Recognition of a DUF4325 protein by an antibody Fv

The target was a DUF4325 domain-containing protein from Hyphomicrobiales, with the sequence: MRTLSIATDFSRYPGPRYRRNGEFSGQAFREEKLIPALKEVQASGEVLIVILDDVAGYGSSFLEEAFGGLIREGFSEADLKRHLRIEAHTSRFKHHKKRAETYVADAAARSLLPKP

The binder was an antibody Fv, which began as: VH: EVQLVESGGGLVQPGGSLRLSCAASGFTFSSSYMNWVRQAPGKGLEWVGEIATSQYSYTTHYAESVKGRFTISRDDSKNSLYLQMNSLKTEDTAVYYCARPGYFLDLSSGYYTQMAPWGQGTTVTVSS VL: DIVMTQTPLSLSVTPGQPASISCKSSQSGVNGKVPLDVNWVLQKPGQSPQRLIYENSDRVSGVPDRFSGSGSGTDFTLKISRVEAEDVGVYYCMQGDDLLTFGQGTKLEIK

Predicted complex (target, then binder):
């Protein structure tokens, strides 16, 4: 198992969706920390645990870009179920786990729809 | 306490030049893309251009109506954004705003919020 | 570029009645696959724009709860449950996920 703490390994102040929108963006986290770690655990057959606790807070755009963005970058739901666990250990952050999981599912559902 | 304060507007003749300034405070300016937006009398809001951060070599983009005539620059050490306007036309008459529509770290609260407050703008009048 | 199209361009409303403003984007987000984050601003007569709603539905601190935002994909809505005299002005939708773009504006007037 490998652990990735957003608070200690990225920022205590997660920011907006894109680097264009500000520091510590969901895009930056996904590209710089999340995808590299996820690829390593896929290669070794391990599980990546992403810990959401101990930040000042999360905007919906950060979480959607970080985790929904995995689907858009080519990871399947099956890959993510196999190799990724999103965890929140304190009551203050419990709903952020559900939000992140919902964003993965919503992104996956969207990827199956034909573009208008 | 996030503030954007525009200055440098005035009356100029067609073909003239003017340099606008925007003083920023209360957020991490050097990490923020910045924009210029204008509003002609009785009209809607119109994007003028943007400038990226040092990480992206301060790359700029412009609306087609101003491309080649306007230049955006910034000084991160002074928390300042600039708009150099050359070859001014009567249709450039507007109130000019600097804008930060994305997230910024609000230094007084320690949290990110989505939008900076709009300033009062600075008025440019291009008239014979 | 993401084009934002507002309807109606003007509204005349009796005080106490609801109002609804539509904003439609030319695509659902950057490259058509990302949720678009739409913001709403109000420009009162003689003033600069003021923030109302960000990320489609979140009210800026101090904005009354009679203002609500909703939408996803390409269709976004601002609703005012009971219009008051202080609500007059021009409402703009806007997005900054890509190059910054604005709707045309909706002028709200009181009958």
């Amino acid at each position: 198992m490998r652990t990735l703490s957003i608070a200690t390994d990225f920022s205590r102040y997660p920011g907006p969706r894109y680097r264009r929108n500000g520091e510590f963006s969901g895009q930056a986290f996904r590209e710089e920390k999340l995808i590299p770690a996820l690829k390593e655990v896929q290669a070794s057959g391990e599980v990546l645990i992403v810990i959401l606790d101990d930040v000042a807070g999360y905007g919906s755009s950060f979480l959607e870009e970080a985790f929904g963005g995995l689907i858009r970058e080519g990871f399947s739901e099956a890959d993510l179920k196999r190799h990724l666990r999103i965890e929140a250990h304190t009551s203050r952050f419990k709903h952020h786990k559900k939000r992140a999981e919902t964003y993965v599912a919503d992104a996956a559902a969207r990827s199956l729809l034909p573009k208008p | 306490e996030v503030q954007l304060v525009e200055s440098g507007g005035g009356l100029v003749q067609p073909g003239g030049s003017l340099r606008l300034s925007c003083a920023a405070s209360g957020f991490t300016f050097s990490s923020s893309y910045m924009n210029w937006v204008r509003q002609a009398p009785g009209k809607g809001l119109e994007w003028v251009g943007e400038i990226a951060t040092s990480q992206y070599s301060y790359t700029t983009h412009y609306a087609e109506s101003v491309k080649g005539r306007f230049t955006i620059s910034r000084d991160d050490s002074k928390n300042s954004l600039y708009l150099q306007m050359n070859s001014l036309k009567t249709e450039d008459t507007a109130v000019y705003y600097c804008a930060r529509p994305g997230y910024f770290l609000d230094l007084s609260s320690g949290y990110y919020t989505q939008m900076a407050p709009w300033g009062q703008g600075t008025t440019v009048t291009v008239s014979s | 570029d993401i084009v934002m199209t507002q309807t109606p361009l003007s509204l005349s409303v009796t005080p106490g009645q609801p109002a609804s403003i539509s904003c439609k984007s030319s695509q659902s987000g950057v490259n058509g696959k990302v949720p678009l984050d739409v913001n709403w601003v109000l420009q009162k007569p003689g003033q600069s724009p003021q923030r109302l709603i960000y990320e489609n539905s979140d009210r800026v601190s101090g904005v009354p709860d009679r203002f609500s935002g909703s939408g996803s994909g390409t269709d976004f809505t601002l609703k005012i449950s009971r219009v008051e005299a202080e609500d007059v002005g021009v409402y703009y939708c806007m997005q900054g996920d890509d190059l910054l773009t604005f709707g045309q504006g909706t002028k709200l007037e009181i009958k």

The site combined loops and helices. It took in most of the target segment from Y13 to E23, rich in tyrosine and arginine, along with A56, G59, S60, S61, E64, E65, R72 and R110. Binder residues are marked HC (heavy chain) or LC (light chain) and numbered sequentially along each chain; unmarked residues belong to the target. All structures and binding outcomes described here were computed, and none was measured. Each mutant was built on, and compared with, the best design up to that point, called the template.

The first mutant combined LC K33→G in CDR-L1 with LC G96→N in CDR-L3. The lysine had only grazed R72 and R110, and the glycine backbone had hydrogen-bonded to N21. The calculation favored the pair, and both mutations entered the template. LC N96 kept the backbone bond, while LC G33 remained at the edge of R110. Removing a positive charge near arginines may have helped, as may adding an amide near R20 and N21, but the two effects were not separated.

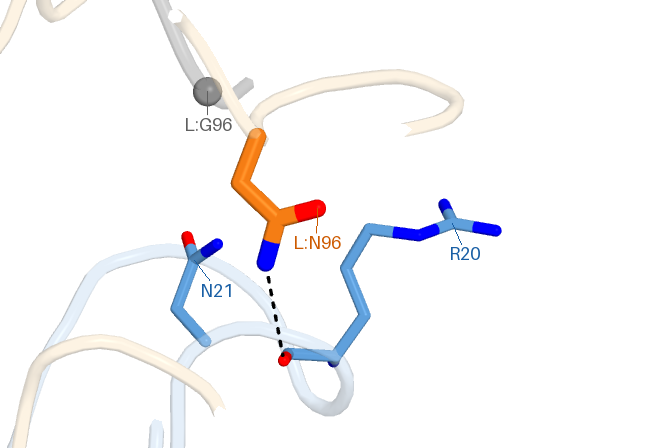
LC G96→N beside target R20 and N21, with the old side chain in gray, the new one in orange and target residues in blue. Throughout, dashed lines are the polar contacts of just the one model drawn; only those that persist from model to model count as bonds in the text.

HC Y103→P in CDR-H3 was paired with LC V34→L in CDR-L1. The tyrosine had rested on P16, and the valine against R17 and R72. This mutant came out far behind in the prediction. No reliable bound structure emerged, so its contacts could not be read. Proline lacks a backbone NH and might have distorted the loop, or the larger leucine might have been crowded.

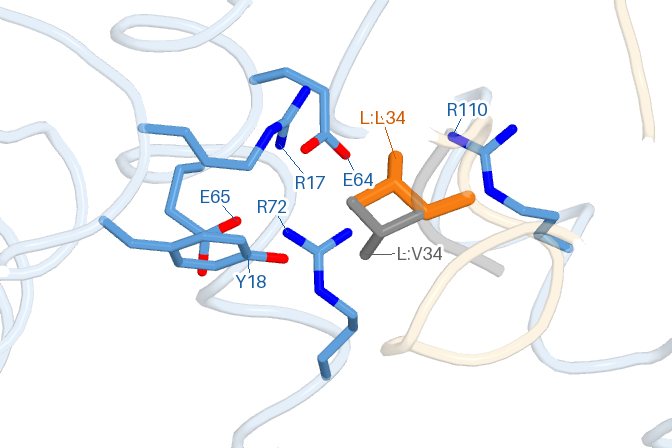
LC V34→L with target R17, Y18, E64, E65, R72 and R110.

In CDR-H2, HC Q55→K and HC Y56→L replaced a glutamine hydrogen-bonded to E32 and a tyrosine that both lay against R19 and hydrogen-bonded to it. The mutations were predicted to stabilize the complex and were carried forward. The lysine formed a salt bridge with E32, and the leucine kept the packing against R19 without the hydrogen bond. Charge pairing offered a plausible explanation, although neither mutation was examined alone.

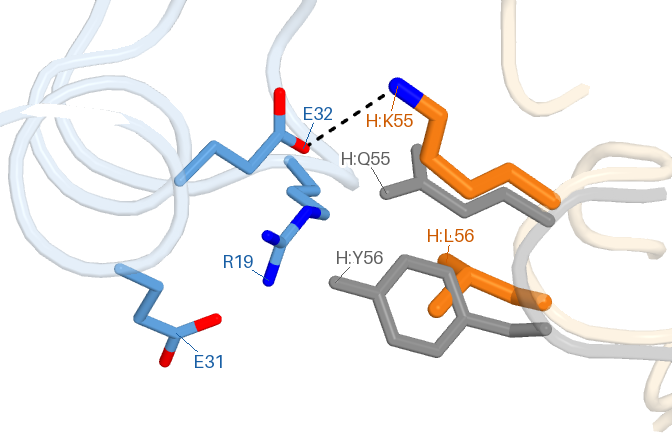
HC Q55→K and HC Y56→L with target R19, E31 and E32.

HC L105→I and HC L107→F altered two CDR-H3 leucines that touched Y13, the first also reaching A56. The predicted effect was neutral, and the leucines stayed. Both replacements still met Y13, though the isoleucine no longer reached A56. This patch appeared to accept nonpolar side chains of different shapes.

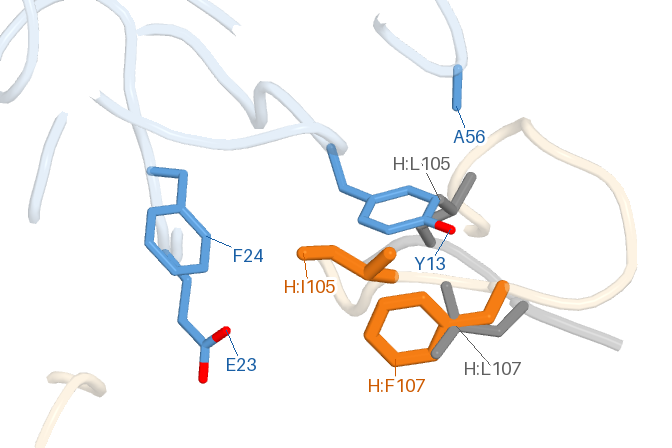
HC L105→I and HC L107→F with target Y13, E23, F24 and A56.

LC N96→D was made alone. In the current template, the asparagine leaned on R20 and hydrogen-bonded to that residue's backbone, while its own backbone bonded to N21. The mutation was strongly disfavored by the calculation. Aspartate preserved the N21 bond but lost the contacts with R20. An acid might seem a natural neighbor for arginine, but the likely requirement was an amide donating a hydrogen bond to the target backbone, which a carboxylate cannot do.

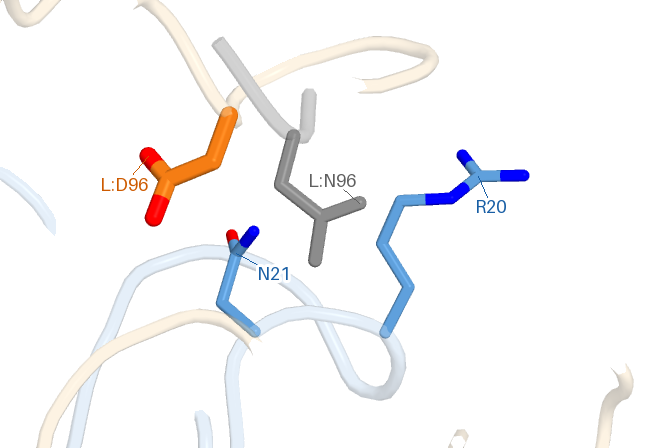
LC N96→D beside target R20 and N21.

HC T28→I and LC D97→N changed a CDR-H1 threonine at the fringe of E23 and a CDR-L3 aspartate lying against Y18. Together they were predicted to be deleterious. The isoleucine remained peripheral, and the asparagine only brushed R17, Y18 and R20. Nearby, LC N96 lost its hold on R20, and LC V30 left Y18. Removing an acid may have loosened CDR-L3 from this basic surface, though a cost from the isoleucine could not be excluded.

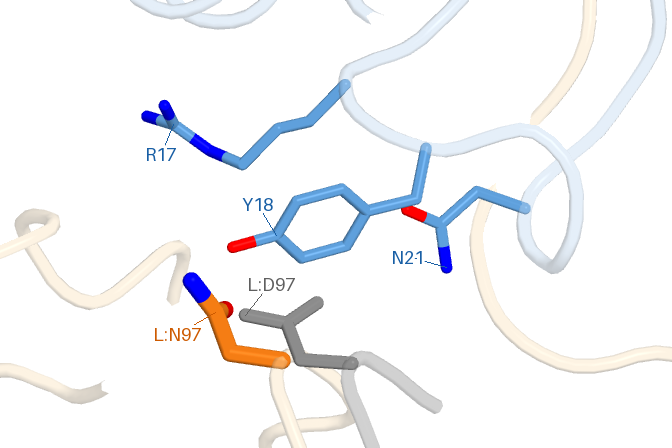
LC D97→N with target R17, Y18 and N21.

The next mutant carried HC S32→R in CDR-H1 and LC L99→F in CDR-L3. The serine had no consistent partner, and the leucine scarcely reached R20. The predicted effect was negative. The arginine nevertheless formed a salt bridge with E23, lay against G22 and E23, and bonded to the N21 backbone, while the phenylalanine stayed marginal. These contacts did not explain the result, although the loss of the bond from LC N96 to the R20 backbone may have contributed.

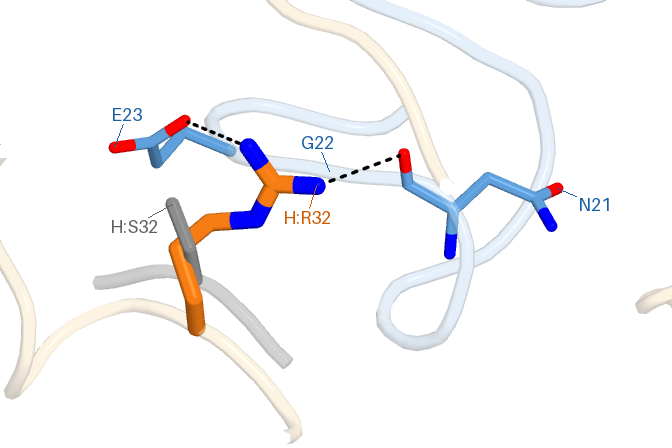
HC S32→R with target N21, G22 and E23.

HC L107→S put a small polar residue in place of a leucine that touched Y13. It was predicted to be neutral and was not retained. Serine still made contact with Y13. Since phenylalanine had also been tolerated, side-chain size seemed to matter little here.

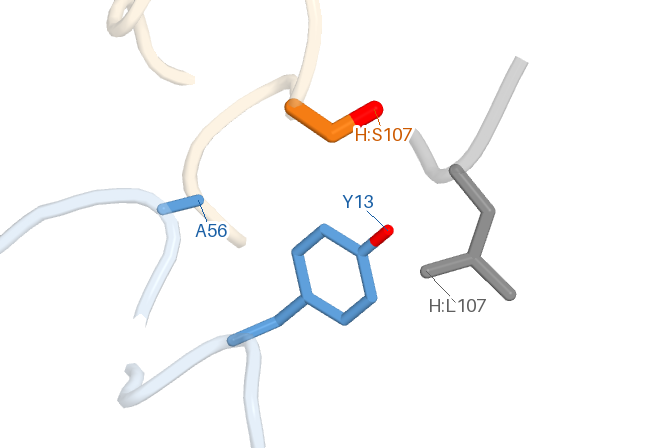
HC L107→S near target Y13 and A56, with the old binder superimposed on the new pose.

LC G33→Q and LC D37→W both fell in CDR-L1, where the glycine had skirted R110 and the aspartate had formed a salt bridge with R17. The pair was predicted to destabilize the complex severely, and the binder could not be placed with confidence. Exchanging a charge partner of R17 for a bulky indole was the more probable cause, though it was not tested separately.

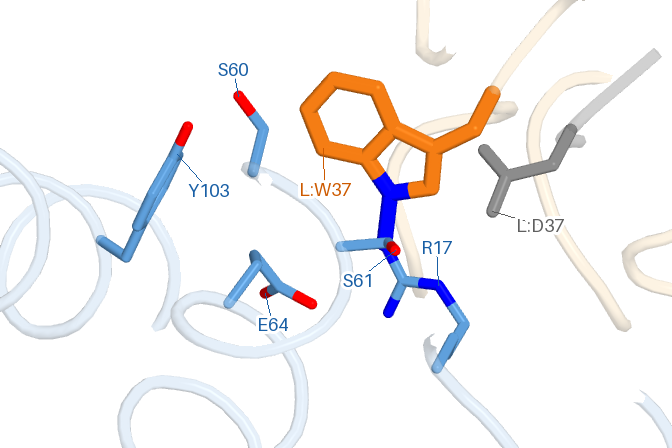
LC D37→W with the target's R17, S60, S61, E64 and Y103.

HC L105→Y was combined with LC N96→D, replacing the leucine on Y13 and A56 and the asparagine that engaged R20 and N21. The mutant came out behind in the prediction. Tyrosine kept both of the leucine's partners, whereas aspartate made only a glancing contact with N21. Given its result as a single mutation, the aspartate was the likely liability.

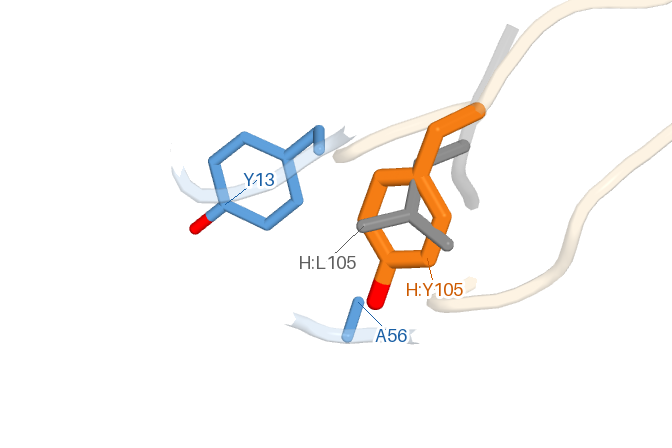
HC L105→Y beside target Y13 and A56.

Another mutant joined HC S31→H in CDR-H1 to HC Y103→W. The serine had touched and hydrogen-bonded to E23; the tyrosine had covered P16 and shared a main-chain hydrogen bond with N21. The calculation showed no clear preference, and the template stood. All of those interactions survived, and the tryptophan also reached G15. Both positions apparently had room for a larger residue that could do the same job.

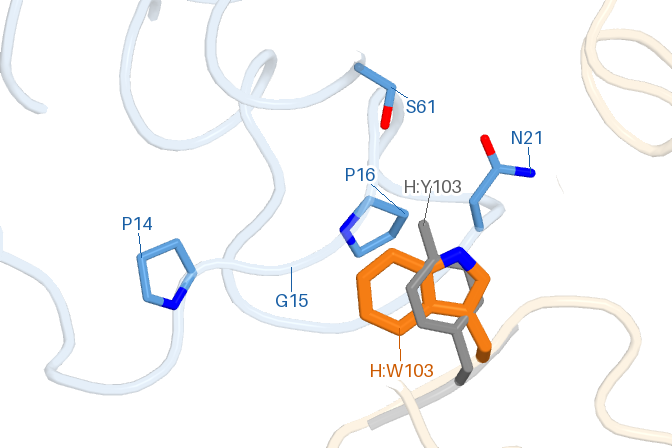
HC Y103→W with target P14, G15, P16, N21 and S61.

LC N31→M and LC N96→Q replaced two asparagines, the first hydrogen-bonded to Y18 from CDR-L1 and the second engaged with R20 and N21. The calculation disfavored this mutant. Methionine found no lasting contact, and glutamine kept the backbone bond to N21 but lost R20. The longer amide may have been poorly placed for the R20 backbone, although the missing bond to Y18 could equally have mattered.

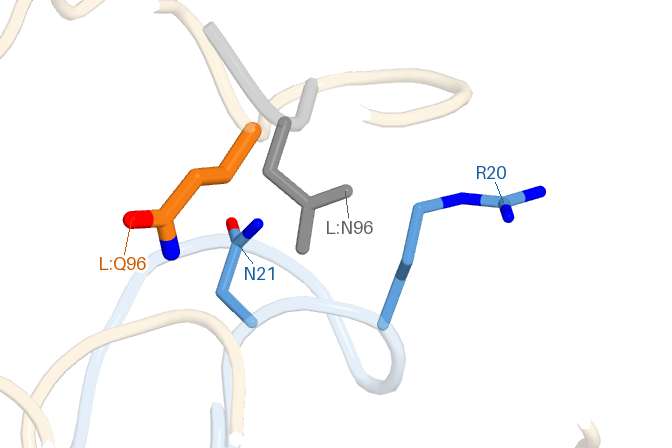
LC N96→Q beside target R20 and N21.

HC T28→A and LC D97→W returned to the threonine bordering E23 and the aspartate against Y18. Their predicted effect was negative. Alanine hardly engaged E23, while tryptophan spread over R17 and Y18. Again LC V30 left Y18, and LC N96 lost its bond to the R20 backbone. The extra surface probably did not repay the lost charge and the disturbed neighbors.

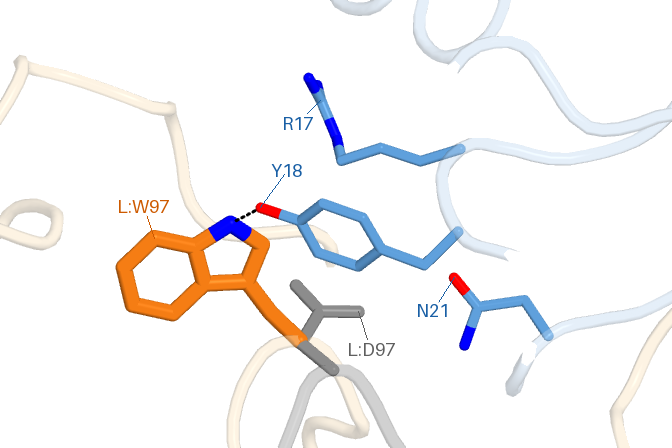
LC D97→W with target R17, Y18 and N21.

HC Y33→D was made together with HC Y103→W. The first tyrosine, in CDR-H1, had lain against R19 and R20, and the second had contacted P16 and the N21 backbone. The combination was predicted to be highly deleterious and yielded no trustworthy model of the complex. Because the tryptophan had been tolerated earlier, suspicion fell on the aspartate. An aromatic ring offers arginines a broad face that a short carboxylate cannot supply, despite its complementary charge.

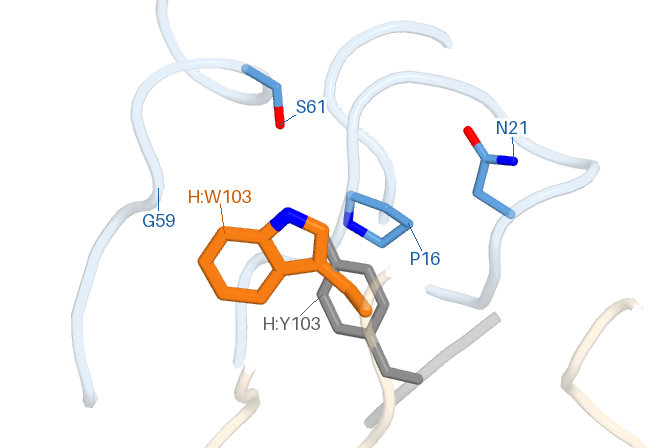
HC Y103→W with target P16, N21, G59 and S61.

LC G33→R and LC D97→N changed the glycine near R110 and the aspartate on Y18. The mutant came out about level in the prediction and was not adopted. The arginine residue hydrogen-bonded with R110 and the L113 backbone and lay along R110 and K115. As before, LC N97 sat loosely by Y18, and LC N96 let go of R20. Gains near the target's C terminus may have offset losses around CDR-L3.

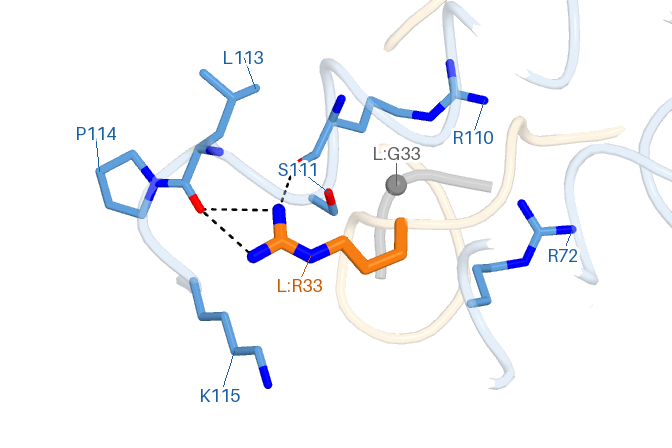
LC G33→R with target R72, R110, S111, L113, P114 and K115.

HC Y112→G removed a CDR-H3 ring that had rested on G59. The mutation was predicted to be neutral, and the template kept its tyrosine. Glycine made no persistent contact with the target, which suggested that the ring's net contribution had been small.

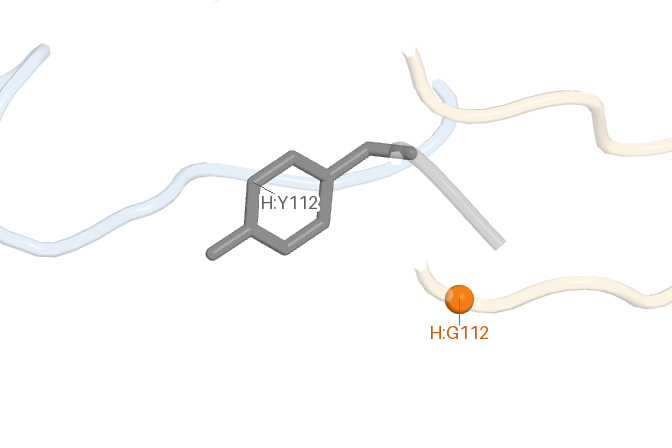
HC Y112→G, with the old binder superimposed on the new pose and no target residue near enough to be drawn.

LC V34→G removed the CDR-L1 side chain that lay against R17 and R72. It was predicted to be beneficial and joined the template. The glycine backbone hydrogen-bonded to Y18, LC P35 settled against E64, and LC E55 in CDR-L2 against S61, although LC V30 lost its contact with Y18. Glycine's small size and conformational freedom probably allowed the loop to fit the target more closely.

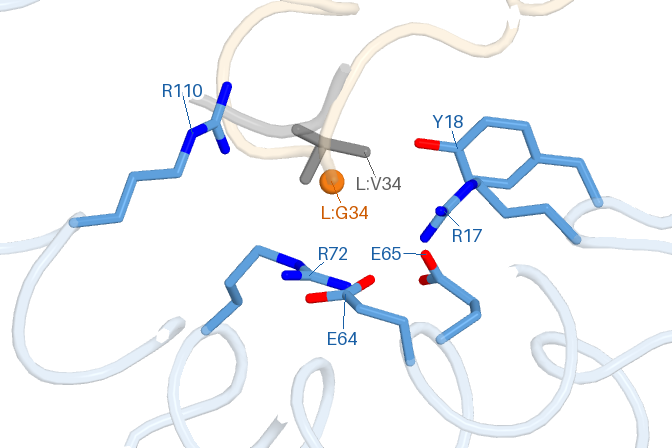
LC V34→G with target R17, Y18, E64, E65, R72 and R110.

The best design thus carried HC Q55→K, HC Y56→L, LC K33→G, LC V34→G and LC G96→N. It came out far ahead of the starting design in the prediction, with a confidently modelled interface. Its sequence was: VH: EVQLVESGGGLVQPGGSLRLSCAASGFTFSSSYMNWVRQAPGKGLEWVGEIATSKLSYTTHYAESVKGRFTISRDDSKNSLYLQMNSLKTEDTAVYYCARPGYFLDLSSGYYTQMAPWGQGTTVTVSS VL: DIVMTQTPLSLSVTPGQPASISCKSSQSGVNGGGPLDVNWVLQKPGQSPQRLIYENSDRVSGVPDRFSGSGSGTDFTLKISRVEAEDVGVYYCMQNDDLLTFGQGTKLEIK

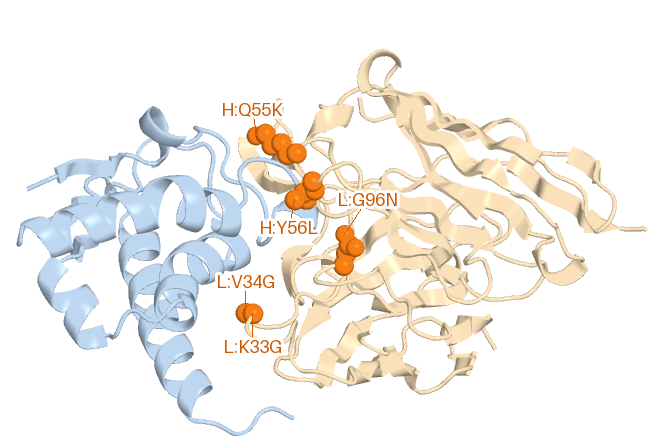
The final complex, with the target in pale blue, the binder in pale orange and side chains that differ from the start as orange spheres.

Overall, the predictions favored a binder that met the target's arginines with acids and an aromatic face: LC D37 paired with R17, HC E50 paired with R20, and HC Y33 lay against R19 and R20. Around these, the preferred design had an aromatic residue at HC 103 over P16, a hydrogen-bonding side chain at HC 31 for E23, aspartate at LC 97 beside Y18, and glutamate at LC 55 for S60 and S61. HC E50 and LC E55 were never varied, so their roles rested on modelled contacts alone. Glycine was preferred at LC 34, and asparagine fared best at LC 96. Lysine and leucine at HC 55 and HC 56 were favored as a pair, although their contacts, like those of LC N96 with R20, were not evident in the final model. HC 105, HC 107 and HC 112 appeared tolerant of the changes tried.

The clearest thing to avoid was aspartate at LC 96. With less certainty, because they came in pairs, the predictions also argued against losing the ring at HC 33 or the acids at LC 37 and LC 97, and against proline at HC 103 or added bulk at LC 34. Extra contacts from large side chains brought no predicted gain in mutants that also lost existing ones around Y18 and R20.